Nanobody designs against an RNA polymerase sigma-70 region 4 domain-containing protein

Target sequence: MANQGASGVENADLPRTEWERLIDEWIFNERDRGILKRRLLDGITFERLAEEFDLSERHVKNIVYKGTDKIFKHI

Starting nanobody and first template, numbered sequentially along the chain: QVQLQESGGGLVQAGGSLRLSCAASGRTDDIFAMAWFRQTPGKEREFVAAIIWRSGDTLYADSVKGRLTISRGNAKNTVSLQMNVLKPDDTAVYYCAAPAFGGGLKYRYWGQGTQVTVSS

In silico complex, binder last:
């Protein structure tokens, strides 16, 4: 069972629902929200996301890095 | 997997300077940010500074703002922590850390730590 602080000295130990709220609040493109949720929350690889969304890996990486930068700034 | 290795720790007099370095290897595609934490005996690790890899944006703890500077290092996949005007309170083991994707952004990768000792 998870408890607060179980991950040690992590600064961004938020529940999944809070991550989803932040993504929905700050990422406006629906496709980009989907990609971010899959990568950030489920850990799905860039290669698999590229296949799933019919995009290049480079494009998926750009979406993920830009999106996580934006989310990170609003924690 | 990502491996992190700190270097540059040591003994320095109060008011002095020190530069720490952290090198990342392995699955470096998974790195979007790198951070420094520190820990003194009997206390929990505390956040010091972070840098977002692509943008270069930085974050600092209030206790170190203006004295410590995080930046990308000279070598690929490295970051530096420039430490100026050091105080005895800065004495700690300094850890390099990186968040992993999956379950949110959790600092899952950690280095071994490097000791910084500031004498008066």

All structures and binding effects described here were computed, and none has been checked by experiment.

The first design combined F32W in CDR1 with G104Y and Y107K in CDR3. F32 had rested against target Y65, T68 and F72, G104 had hydrogen-bonded backbone to backbone with target L40, and Y107 had touched target E10. Following these replacements, the binder was predicted to bind less tightly than the template. No reliable pose emerged, leaving the cause open.

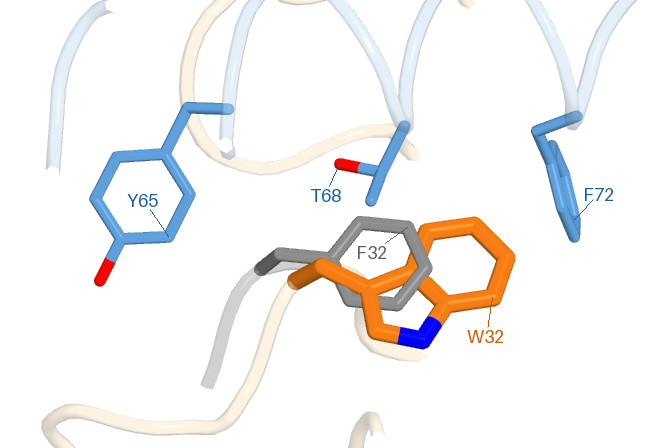
F32W, laid onto the earlier pose, is shown with target Y65, T68 and F72 (old side chain gray, new orange, target blue). Throughout, dashed lines are the polar contacts of just the one model drawn; the description keeps to bonds found in a majority of the models.

The next design tried F32Y and Y107T, again altering the rings beside target Y65, T68 and F72 and target E10, respectively. Its predicted binding was weaker than the template's. The pose was again too uncertain to interpret.

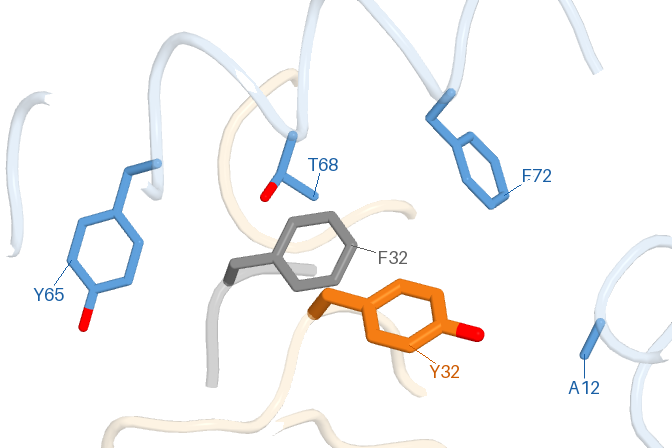
F32Y is shown with target A12, Y65, T68 and F72.

F32L, at the same aromatic contact, was paired with G102F, where glycine had bonded to the backbone of target L40. The variant was predicted to bind worse and could not be placed reliably. These early designs all changed F32, but never alone, so its importance was only suggested.

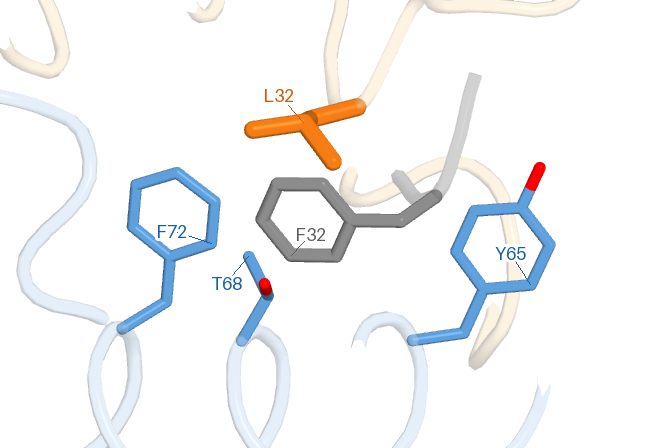
F32L is shown with target Y65, T68 and F72.

D29E, A33I and I52N came next. D29 had formed a salt bridge with target K61 and a backbone hydrogen bond to target Y65, A33 had no stable contact, and I52 in CDR2 had lain against target D69 and F72. The computed verdict was strongly beneficial, and this became the template. In a shifted pose, E29 only grazed Y65, I33 reached F72, and N52 hydrogen-bonded to D69 while still touching F72. Binder D57 also moved onto F72 and away from the like charge of D69. Better cover for the ring and a polar partner for the acid plausibly helped, though no replacement was isolated.

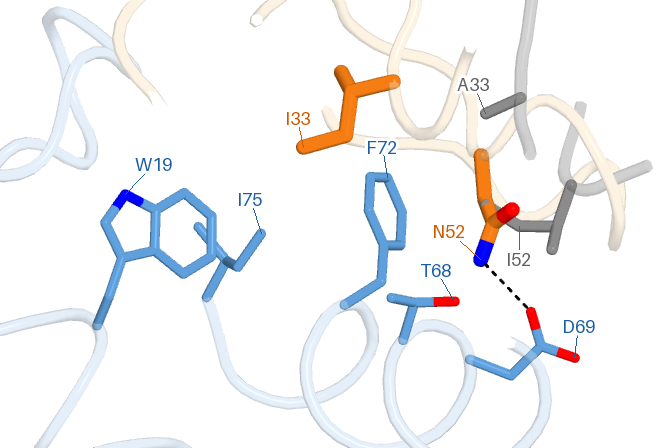
I52N and A33I are shown with target W19, T68, D69, F72 and I75.

S55T and D57P altered a serine that brushed target D69 and an aspartate lying against target F72. Their predicted effect on binding, judged against the template, was a large reduction. No dependable pose was found, although proline may have distorted CDR2 by restricting its backbone.

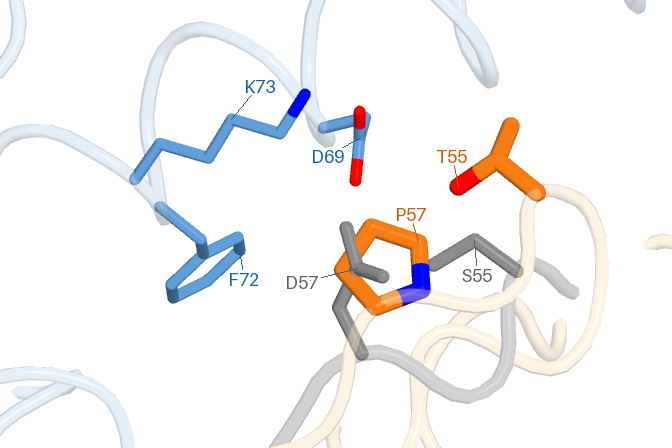
D57P and S55T are shown with target D69, F72 and K73.

S55N revisited that light contact with target D69, together with F101L, where the ring had leaned on target R39 and L40. In a word, the prediction was better, and both replacements entered the template. N55 hydrogen-bonded to D69, and L101 kept the ring's partners. Binder L59 gained contact with target F72, and binder L105 with target L41 and the W19 region through a backbone hydrogen bond. The longer amide probably reached the acid more readily than serine had.

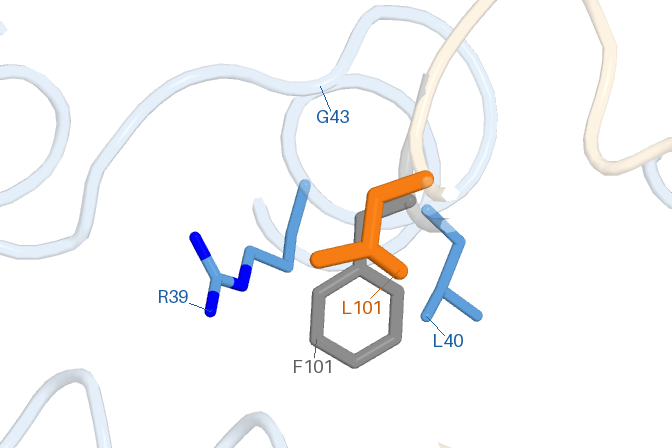
F101L is shown with target R39, L40 and G43.

N55S reverted the residue bonded to target D69, while P99L replaced a CDR3 proline with no lasting contact. Following these replacements, the binder was expected to bind less tightly than the template. The pose moved, S55 scarcely reached D69, L99 found no steady partner, and binder F32 lost contact with target W19. This was consistent with a useful role for the N55 hydrogen bond.

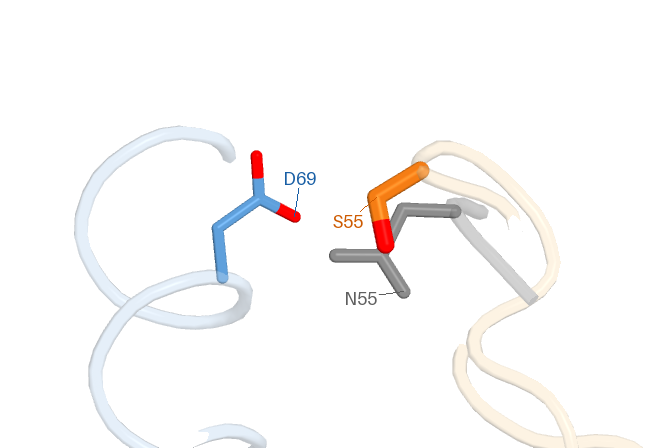
N55S is shown with target D69.

P99L was then paired with L101F, changing the unengaged proline and the leucine beside target R39 and L40. This variant was predicted to bind more strongly than the template and took its place. L99 now nestled against target A12 and W19, F101 added target T68 to its contacts, and binder K106 bonded to the backbone of target L14. The value of leucine at 99 apparently depended on context, here N55 and F101.

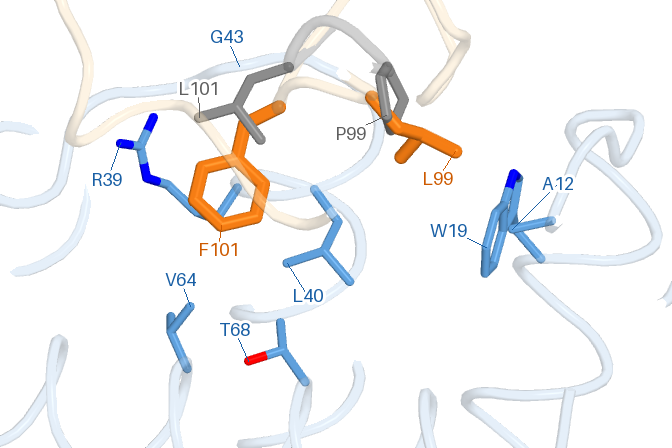
L101F and P99L are shown with target A12, W19, R39, L40, G43, V64 and T68.

F101L and G104Y changed the ring against target R39, L40 and T68 and a glycine now bonded to the backbone of target L41. The variant was predicted to bind much worse. L101 lay against target L40, F46 and Y65, while Y104 bonded to the L40 backbone and touched target L41 and D42. Binder G102 and G103 lost their backbone bonds. Since L101 had been tolerated earlier, tyrosine disturbing the glycine run was the likelier cause.

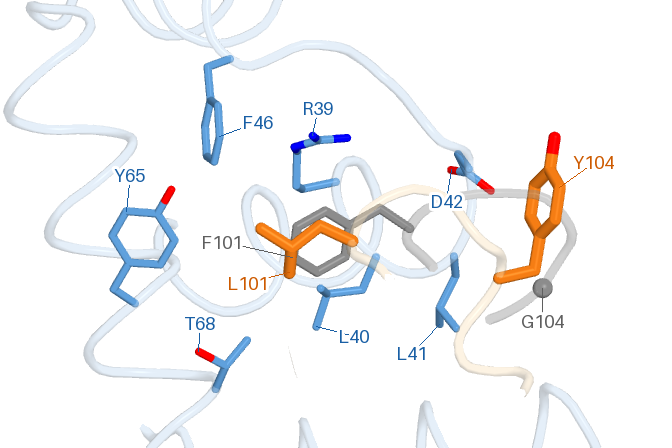
F101L and G104Y are shown with target R39, L40, L41, D42, F46, Y65 and T68.

D30S and L99Q replaced an aspartate salt-bridged to target R39 and the leucine against target A12 and W19. The computed verdict was inconsequential, and the template stayed. S30 had no steady contact, Q99 hydrogen-bonded to the A12 backbone, and binder Y107 picked up target D13. Either the lost contacts mattered little or the new ones offset them.

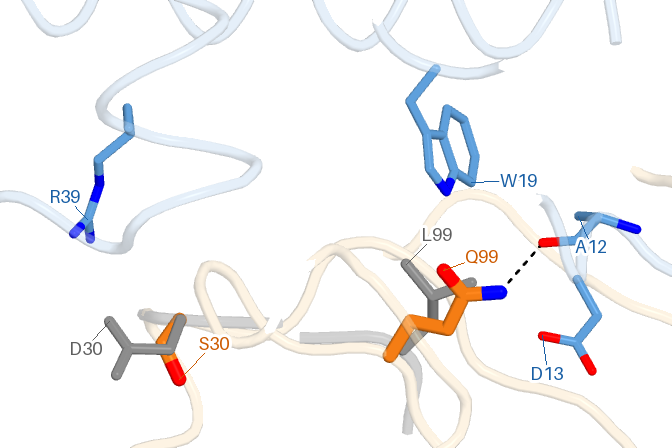
L99Q and D30S are shown with target A12, D13, W19 and R39.

E29R and L59R put arginines in place of a glutamate skimming target R39 and Y65 and a leucine against target F72 and I75. The predicted effect on binding was a reduction. R29 remained marginally near R39, while R59 touched target V9 and F72 and bonded to the backbone of target F72, K73 and I75. Binder K106 lost its bond to target L14. The new bonds may not have repaid the burial of a charge, or R29 may have been repelled by R39.

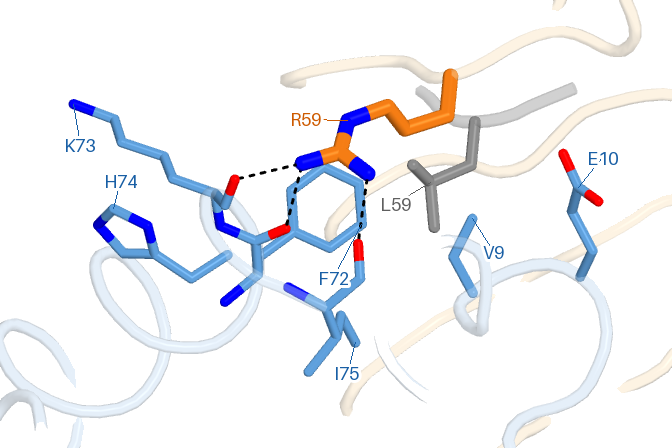
L59R is shown with target V9, E10, F72, K73, H74 and I75.

F32V and L99I changed the ring now touching target W19, T68 and F72 and the leucine against target A12 and W19. Summed up briefly, the prediction was far worse. The pose shifted, V32 retained only F72, I99 hardly reached A12, and binder N52 and D57 left F72. Both new side chains branch close to the backbone and probably lacked the reach to cover W19.

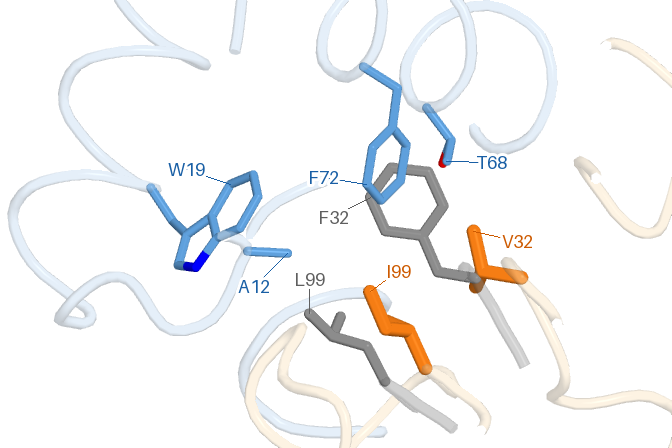
F32V and L99I are shown with target A12, W19, T68 and F72.

F32Y, I33T and N55Q altered that same ring, the isoleucine against target F72 and the asparagine bonded to target D69. Following these replacements, the binder was predicted to bind far less tightly. In a displaced pose, Y32 exchanged target W19 for Y65, T33 left F72 for target V9, and both Y32 and Q55 hydrogen-bonded to D69. Binder N52 and R54 lost their hydrogen bond and salt bridge to D69, suggesting that the new donors had displaced a better arrangement.

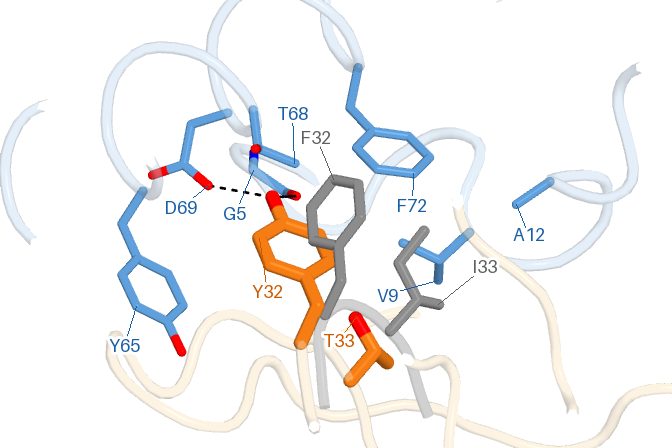
F32Y and I33T are shown with target G5, V9, A12, Y65, T68, D69 and F72.

L59I, G102L and G104W replaced the leucine against target F72 and I75 and the glycines bonded to the backbone of target L40 and L41. Predicted binding was much weaker than the template's. I59 exchanged I75 for target V9, L102 only brushed target L40 and G43, and W104 met target D13, L14 and P15. The backbone bonds at both former glycines disappeared, as did those from binder L105 and K106 to the target. Bulky side chains probably kept the loop from lying close.

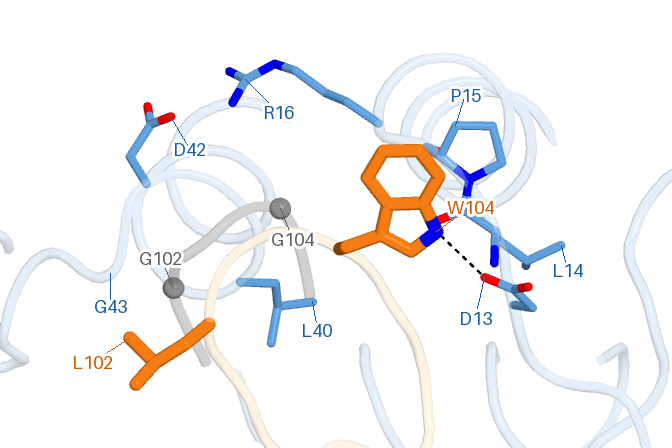
G104W and G102L are shown with target D13, L14, P15, R16, L40, D42 and G43.

R54F and G102T changed an arginine that lay against target Y65 and salt-bridged to target D69, and the glycine bonded to target L40. The variant was predicted to bind far worse. F54 kept Y65 but could not pair with the acid. T102 merely grazed target R39 and G43, and the backbone bonds to the target from binder positions 102 through 105 were lost. Either loss could have explained the drop.

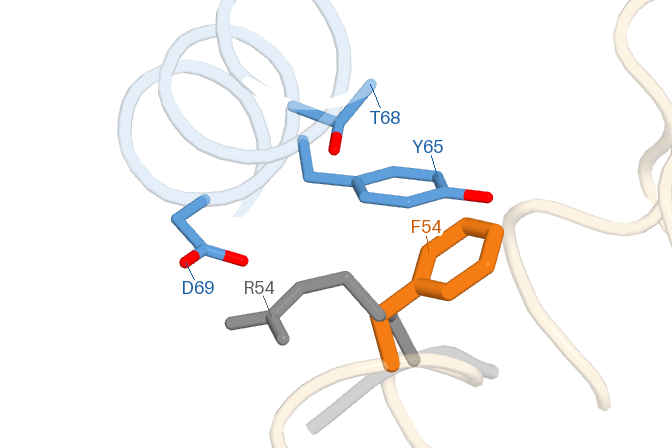
R54F is shown with target Y65, T68 and D69.

F32Y, L59E and G102K replaced the ring against target W19, T68 and F72, the leucine against target F72 and I75, and the glycine bonded to target L40. The computed verdict was strongly detrimental. The pose shifted, and Y32 again left W19 and bonded to target D69. E59 touched only target V9, K102 lost the L40 bond, and binder G103 lost its bond to target L41. Both the nonpolar cover on F72 and the backbone pairing appeared to suffer.

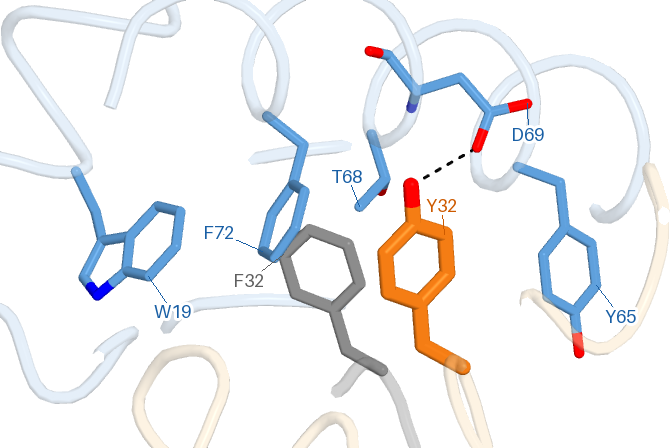
F32Y is shown with target W19, Y65, T68, D69 and F72.

The best design overall was the template established by P99L and L101F. It carried D29E, A33I, I52N, S55N and P99L, with the original F101 restored. Its modeled interface was confident, and it was predicted to bind far better than the starting nanobody.

Final sequence: QVQLQESGGGLVQAGGSLRLSCAASGRTEDIFIMAWFRQTPGKEREFVAAINWRNGDTLYADSVKGRLTISRGNAKNTVSLQMNVLKPDDTAVYYCAALAFGGGLKYRYWGQGTQVTVSS

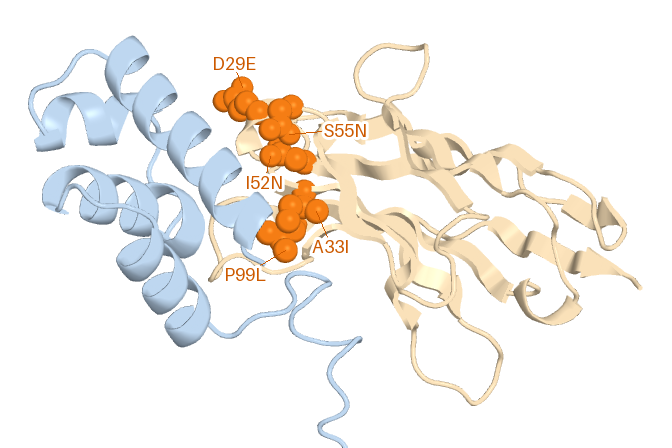
The final complex is shown with the target pale blue, the binder pale orange and side chains that differ from the start as orange spheres.

The predictions favored nonpolar cover for target W19, L40 and F72, supplied by binder F32, I33, L59, L99, F101 and L105. Target D69 was best served by short amides at binder positions 52 and 55 and an arginine at 54. The backbone of target L40 and L41 paired with binder G102, G103 and G104, which apparently needed to stay small and flexible. Binder positions 30 and 99 tolerated a joint polar change, and 101 accepted leucine in one setting.

The predictions argued against side chains at binder 102 or 104, any tested substitute for F32, charge at 59 and proline at 57. Those replacements always came with others, so each warning remained an inference. New hydrogen bonds did not bring a predicted gain when the binder gave up its cover of W19 and F72 or its backbone pairing with L40 and L41.